Mutations in a minibinder designed against a TetR-like protein

The target is a TetR-like C-terminal domain-containing protein from Streptomyces.

Target sequence: MNHTSIYRRWGSRDGLLTDVAVTQLEEHWPVPNTGSLRGDLLAWATAGEKSLSSKKGRVVLRAIAFSMPGGPQRLAEQAEHFAGRTQAIEELRERAIRRGETPPPTVGHILDQILAPLYFRAILGLPPDTEDYSEVLVRRLLASPGLTDARADEA

Starting binder sequence: NDDDDDDDERELIALAMIAYLRQLYVMVLYQRIEKNGPTPESLRKYRQAQREFRQAHRKLVEFIRRRLQ

Folding the sequences together gives this model.
């Protein structure tokens, strides 16, 4: 649905509840500016872990999961909700580039290695681990920024 | 055994989540092109994201074929 209007058609109560939850998730998952890529990724992942583990975070994630087999309209709606996460990742990367840090992980690596694990744990309600999970994720990402996707099939 | 089944289930969900987030990223880039018009940079990002999504989708399908059939 490609509206230029400020109105979005709310076809159901679930759609309205999802939009409210997304707005609140965005408010509690800001893009940090700590002065380094490692610091930004750690602060961002830590805030995301907390926000996604909240009741409202889990509502958003479960609504997304139940909508995954939907047609193109549902994908487009979910992408509108996801755009803020994409922008956050892009901003973290742009700041690192401007600081001259060579080169940050790709958007895809950050999706795979940070966001997907956080979403996965939040959807499943997995218990807290015995060490800082976000720090483990960031450490692993920065130790091998391109190698995990390089093992996949290349066209 | 229960540990192998749990590991397979967790891997399936992890692969599905990765593929889904990659698909959402492709759609975000498409919507930007639709709204702002294409540029060489935006088309390059979009095409790269499509390739990476297809790779993630293939990993998911191959896992299902090997482990869950």
């Amino acid at each position: 649905m490609n509206h230029t209007s400020i109105y979005r058609r709310w076809g159901s109560r679930d759609g309205l509840l999802t939009d409210v939850a997304v707005t609140q998730l965005e408010e509690h998952w800001p893009v940090p500016n700590t002065g380094s890529l490692r610091g930004d990724l750690l602060a961002w992942a830590t805030a995301g872990e907390k926000s996604l583990s909240s009741k409202k975070g889990r509502v958003v994630l479960r609504a997304i999961a139940f909508s995954m087999p939907g047609g193109p309209q549902r994908l487009a709606e979910q992408a509108e909700h996801f755009a803020g996460r994409t922008q956050a990742i892009e901003e973290l990367r742009e700041r690192a580039i401007r600081r001259g840090e060579t080169p940050p992980p790709t958007v895809g690596h950050i999706l795979d290695q940070i966001l997907a694990p956080l979403y996965f744990r939040a959807i499943l309600g997995l218990p807290p681990d015995t060490e800082d999970y976000s720090e483990v994720l960031v450490r692993r990402l920065l130790a091998s920024p391109g190698l995990t996707d390089a093992r996949a099939d290349e066209a | 055994n229960d540990d192998d089944d749990d590991d397979d289930e967790r891997e399936l969900i992890a692969l599905a989540m990765i593929a889904y987030l990659r698909q959402l990223y492709v759609m975000v880039l498409y919507q930007r092109i639709e709204k702002n018009g294409p540029t060489p940079e935006s088309l390059r990002k979009y095409r790269q994201a499509q390739r990476e999504f297809r790779q993630a989708h293939r990993k998911l399908v191959e896992f299902i074929r090997r482990r869950l059939q």

Every structure and every effect on binding described here comes from computation, not from experiment.

(1) R10M and Y20R are tried together in the binder's first helix, and predicted binding rises over that of the starting design. Met10 lies against the target's Phe120, as Arg10 did, but brings no charge to the aromatic ring. Tyr20 rested on the target's Ile64 and Met68. Arg20 gives up Met68, stays against Ile64, and forms hydrogen bonds to the Ile64 backbone and to the target's Gln78. Both mutations make chemical sense, one matching a nonpolar surface and the other reaching polar groups with a long hydrogen-bond donor, but neither can be credited separately. The double mutant becomes the reference, the best design so far, on which further mutations are made.

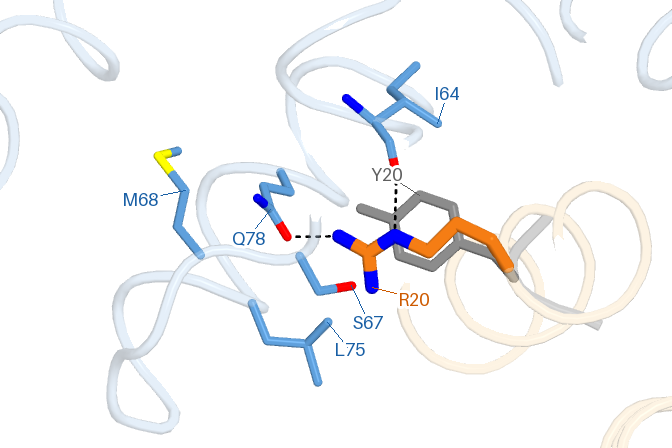
Y20R is shown with the old side chain in gray, the new one in orange, and the target's Ile64, Ser67, Met68, Leu75 and Gln78 in blue. In every panel, a dashed line is a polar contact in that particular model; the text follows the consensus of the predictions, so the two can differ.

(2) With L24E, the binder is expected to bind far less tightly. In the reference, Leu24 of the first helix sits against the target's Ile64, Gln78 and Phe82, a largely nonpolar setting. The mutant cannot be placed reliably on the target, so the contacts of Glu24 are unknown. A likely cause is that a carboxylate here would have to shed its water with no opposite charge to compensate. Leu24 is retained.

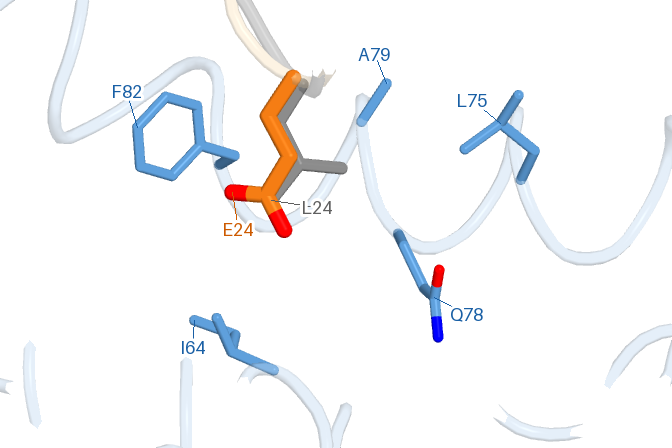
L24E is overlaid on the reference's pose, beside the target's Ile64, Leu75, Gln78, Ala79 and Phe82.

(3) Benchmarked against the reference, the R51S mutant ranks about equally for predicted binding. Position 51 is in the binder's second helix, and neither arginine nor serine there makes a lasting contact with the target. Replacing a long, charged side chain with a small, neutral one therefore appears to take nothing from the interface. The reference is unchanged.

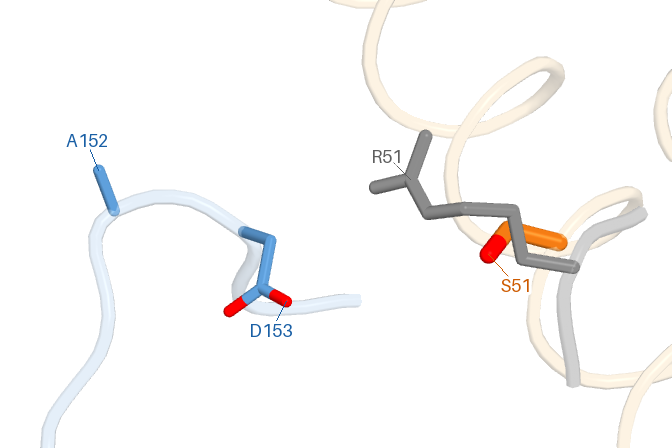
R51S is shown with the target's Ala152 and Asp153.

(4) R20W is tried, and binding to the target drops in the model. The binder's Trp20 still touches the target's Ile64 and hydrogen-bonds to Gln78, and its broad ring also reaches Met68 and Tyr119. It lacks, however, the hydrogen bond that Arg20 makes to the Ile64 backbone. The added nonpolar contact does not seem to make up for that bond or for the flexibility and charge of arginine. Arg20 stays.

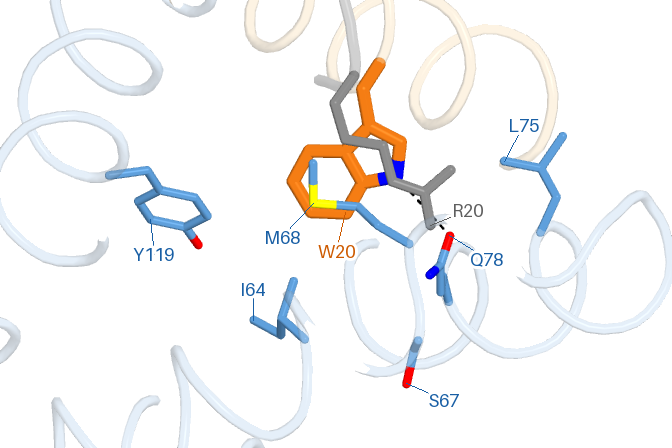
R20W is shown among the target's Ile64, Ser67, Met68, Leu75, Gln78 and Tyr119.

(5) With R32S, the binder is expected to bind less tightly. Arg32, toward the end of the binder's first helix, forms a salt bridge with the target's Glu90. Serine is short and uncharged and finds no stable partner, and the binder's Val28, a helical turn away, also loses touch with the target's Thr86. The salt bridge may thus help to hold this end of the helix in place. The reference keeps Arg32.

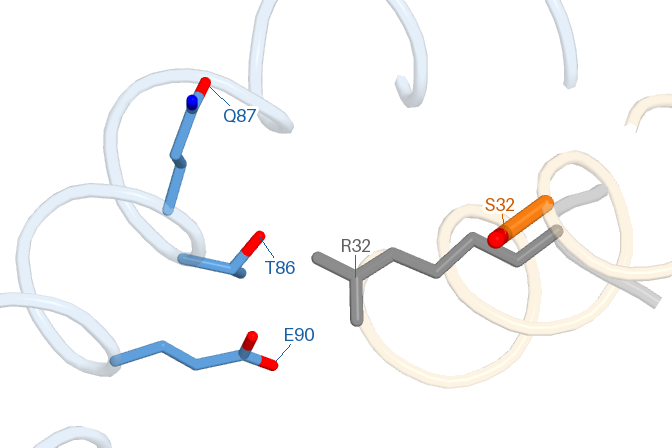
R32S is shown with the target's Thr86, Gln87 and Glu90.

(6) Compared with the reference, the mutant carrying L21E and R51Y ranks far lower for predicted binding. The binder's Leu21 normally nestles among the target's Phe82, Leu115, Ala116 and Tyr119, whereas Arg51 has no regular partner. No dependable bound structure emerges for the mutant. A charge in the hydrophobic site of Leu21 is the more plausible cause, since position 51 tolerated serine, but the mutations are not tested apart and an effect of Tyr51 cannot be excluded. Neither is carried forward.

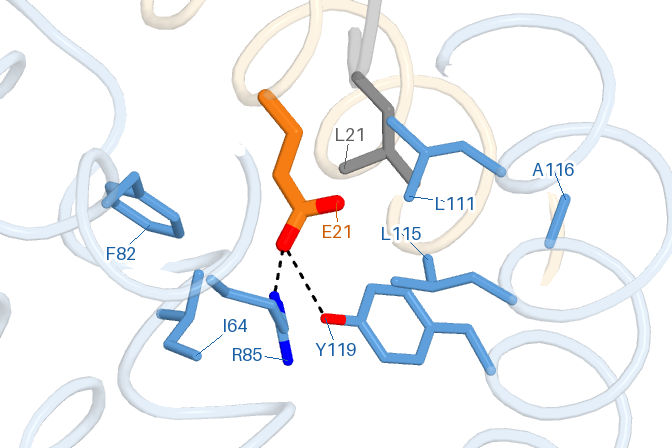
L21E is shown with the target's Ile64, Phe82, Arg85, Leu111, Leu115, Ala116 and Tyr119.

(7) L24M is tried, and modelled binding falls sharply. The binder's Met24 keeps the contacts of leucine with the target's Gln78 and Phe82 but no longer reaches Ile64. Elsewhere, the binder's Ala14 settles against the target's Phe120. Methionine is hydrophobic too, so the result suggests that shape matters here as well as polarity, with branched leucine fitting better than a straight, flexible chain. These small contact changes do not readily account for so large a fall. The reference keeps Leu24.

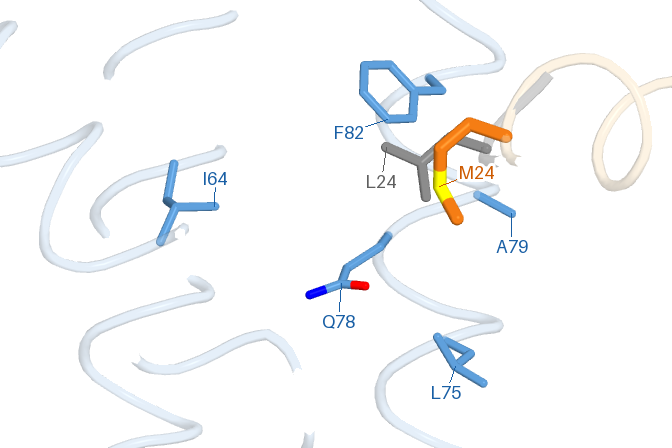
L24M is shown with the target's Ile64, Leu75, Gln78, Ala79 and Phe82.

(8) With M17E, the binder is expected to bind much less tightly. Met17 lies a turn from Leu21 on the same face of the binder's first helix, against the target's Ala116 and Tyr119. The model gives no trustworthy placement for the mutant, so its contacts cannot be described. As at position 24, the probable difficulty is a carboxylate pressed onto a surface better suited to a nonpolar side chain. Met17 is kept.

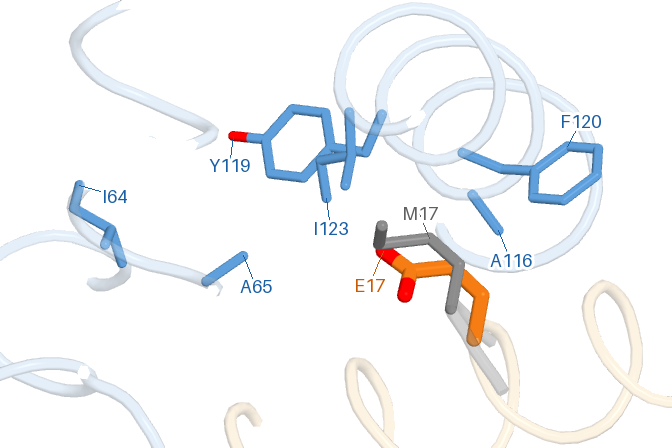
M17E is shown with the target's Ile64, Ala65, Ala116, Tyr119, Phe120 and Ile123.

(9) Set against the reference, the R22Y mutant ranks lower for predicted binding. The binder's Arg22 lies against the target's Gly108, hydrogen-bonds to its backbone and forms a salt bridge with Asp112. Tyr22 preserves the Gly108 interactions and both touches and hydrogen-bonds to Asp112, but cannot pair charges with it. The rest of the helix adjusts: the binder's Ala14 and Leu24 meet the target's Phe120 and Leu75, respectively, and its Tyr25 gains a hydrogen bond to Glu90, while its Leu21 and Val28 part from Leu115 and Thr86. A neutral hydrogen bond seems a poor substitute for the salt bridge, although these wider shifts may contribute. Arg22 remains.

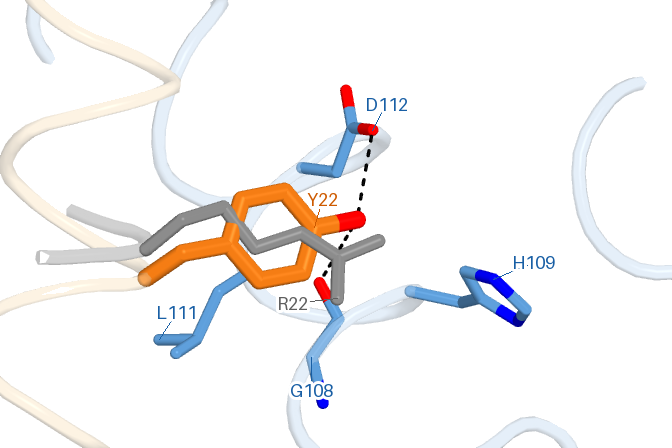
R22Y is shown with the target's Gly108, His109, Leu111 and Asp112.

(10) R51H and Q55V are tried together, and binding holds about steady in the model. Both positions lie in the binder's second helix, and neither engages the target consistently before or after mutation. Changes in charge and polarity presumably count for little where the side chains have no partner. The pair is not adopted.

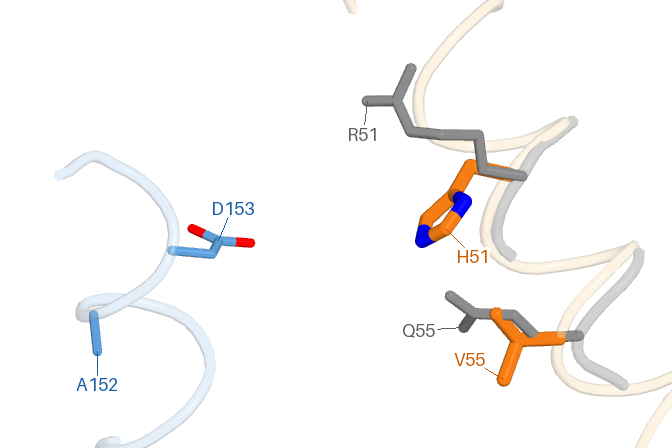
R51H and Q55V are shown with the target's Ala152 and Asp153.

(11) With R32H, the binder is expected to bind less tightly. Histidine is shorter than arginine and mostly uncharged at neutral pH, and the binder's His32 makes no persistent contact with the target. As with serine at this position, the binder's Val28 comes away from the target's Thr86. The binder's Lys45 now forms a salt bridge with the target's Glu90, yet the mutant still falls short, which suggests that it matters where the positive charge comes from. Arg32 is again retained.

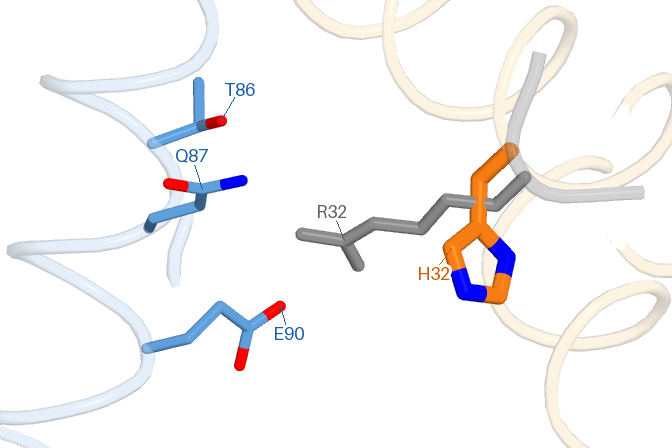
R32H is shown with the target's Thr86, Gln87 and Glu90.

(12) Benchmarked against the reference, the R51M mutant ranks about the same for predicted binding. The binder's Met51, like the arginine it replaces, has no sustained contact with the target. A hydrophobic side chain apparently brings no benefit without a surface to cover, in keeping with the indifference of this position to serine. The reference stands.

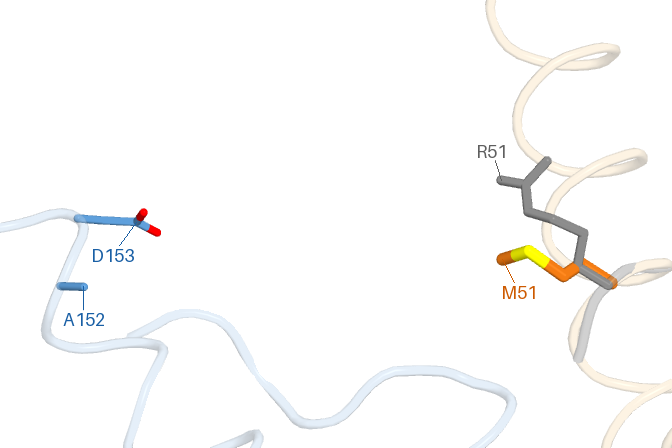
R51M is shown with the target's Ala152 and Asp153.

(13) A14M is tried, and predicted binding to the target rises. Ala14, in the binder's first helix, only grazes the target's Phe120. The longer Met14 rests against that ring and extends to the target's Ala116 and Pro117. It probably fills space that the methyl group of alanine left open, enlarging the hydrophobic patch formed with the binder's Met10 and Met17. This single mutation accounts for the gain, and the mutant becomes the new reference.

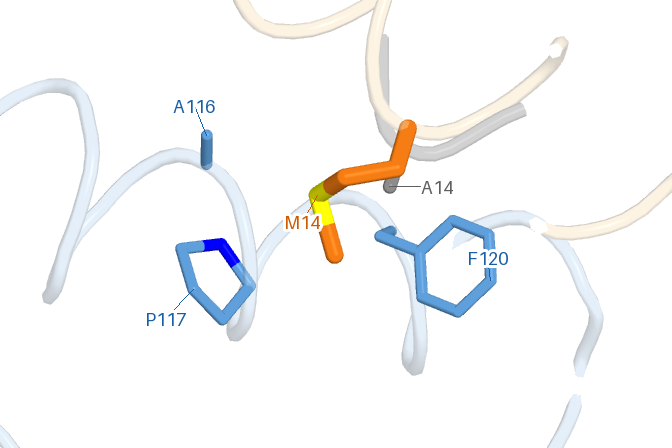
A14M is shown with the target's Ala116, Pro117 and Phe120.

(14) With L24M, now made alongside Met14, the binder is expected to bind less tightly than the new reference. This time the binder's Met24 touches the target's Ile64, Gln78 and Phe82, just as leucine does, and its Val28 gains contact with Phe82. However, the binder's Arg20 loses its hydrogen bond to the target's Gln78, and its Met27 leaves Ala76. The penalty is milder than in mutant 7, but it shows that loss of the Ile64 contact cannot be the whole objection to methionine. A poorer fit that disturbs neighbouring side chains is a possible explanation. Leu24 stays.

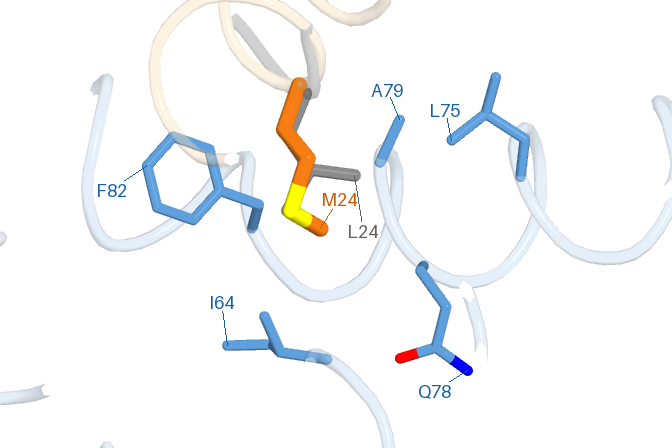
L24M is shown with the target's Ile64, Leu75, Gln78, Ala79 and Phe82.

(15) Compared with the reference, the M10L mutant ranks about equally for predicted binding. The binder's Leu10 lies against the target's Phe120, as Met10 does. This position at the edge of the interface appears to accept either nonpolar shape, unlike position 24, where the same two residues are not interchangeable. Met10 is kept.

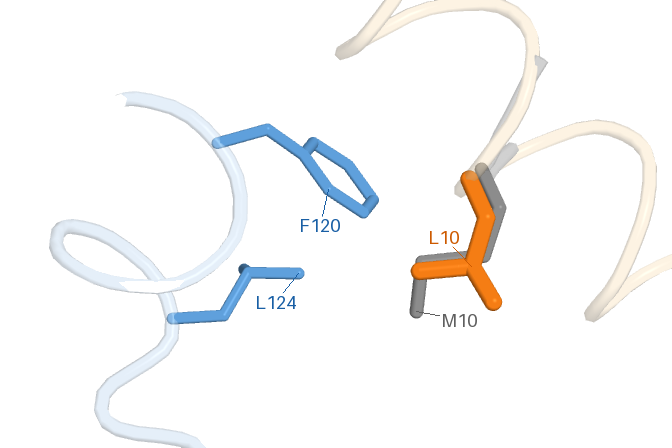
M10L is shown with the target's Phe120 and Leu124.

(16) L24F is tried, and modelled binding drops steeply. The binder's Phe24 touches the same target residues as leucine, Ile64, Gln78 and Phe82, and its Met10 picks up the target's Leu126. The contacts alone do not explain the drop. A rigid aromatic ring may be too bulky for the site, which would agree with the preference for leucine's shape inferred from the methionine mutants. The mutation is discarded.

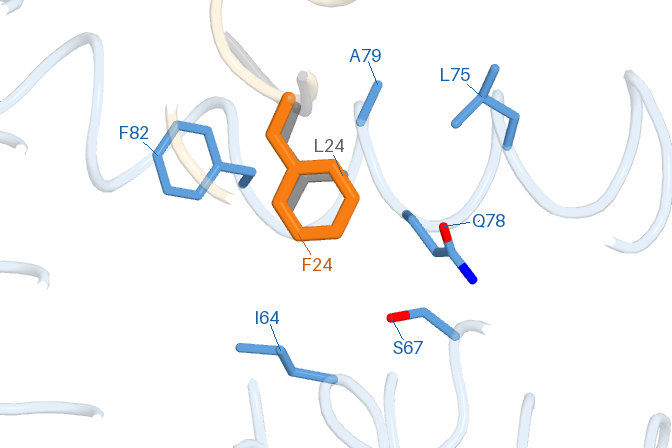
L24F is shown with the target's Ile64, Ser67, Leu75, Gln78, Ala79 and Phe82.

The best design overall is mutant 13, which carries R10M, A14M and Y20R. It ranks far above the starting design for predicted binding, and its interface is modelled with confidence.

Final binder sequence: NDDDDDDDEMELIMLAMIARLRQLYVMVLYQRIEKNGPTPESLRKYRQAQREFRQAHRKLVEFIRRRLQ

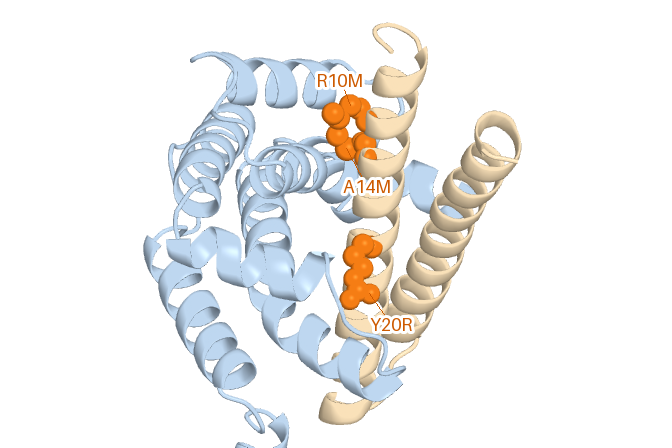
The final complex is shown with the target in pale blue, the binder in pale orange, and the side chains that differ from the starting design as orange spheres.

The predictions favor a binder that presents a hydrophobic stripe along its first helix. At one end, Met10, Ile13 and Met14 gather around the target's Phe120; leucine serves equally at position 10, while position 14 does better with methionine than with alanine. In the middle, the binder's Met17 and Leu21 cover the target's Ala116 and Tyr119, and its Leu21 and Leu24 meet Phe82. Leucine is preferred at position 24 over every alternative tried. The binder's Tyr25, Met27 and Val28 continue the stripe, though they are not tested by mutation.

The favored polar interactions come from arginines along that stripe. In the final model, the binder's Arg20 hydrogen-bonds to the target's Ile64 backbone, Ser67 and Gln78, while its Arg22 and Arg32 form salt bridges with the target's Asp112 and Glu90, respectively. The predictions argue against replacing these arginines with the neutral residues tried, against methionine or phenylalanine at position 24, and against glutamate at positions 17 and 24 and probably 21. The changes confined to positions 51 and 55 in the binder's second helix offer no predicted gain.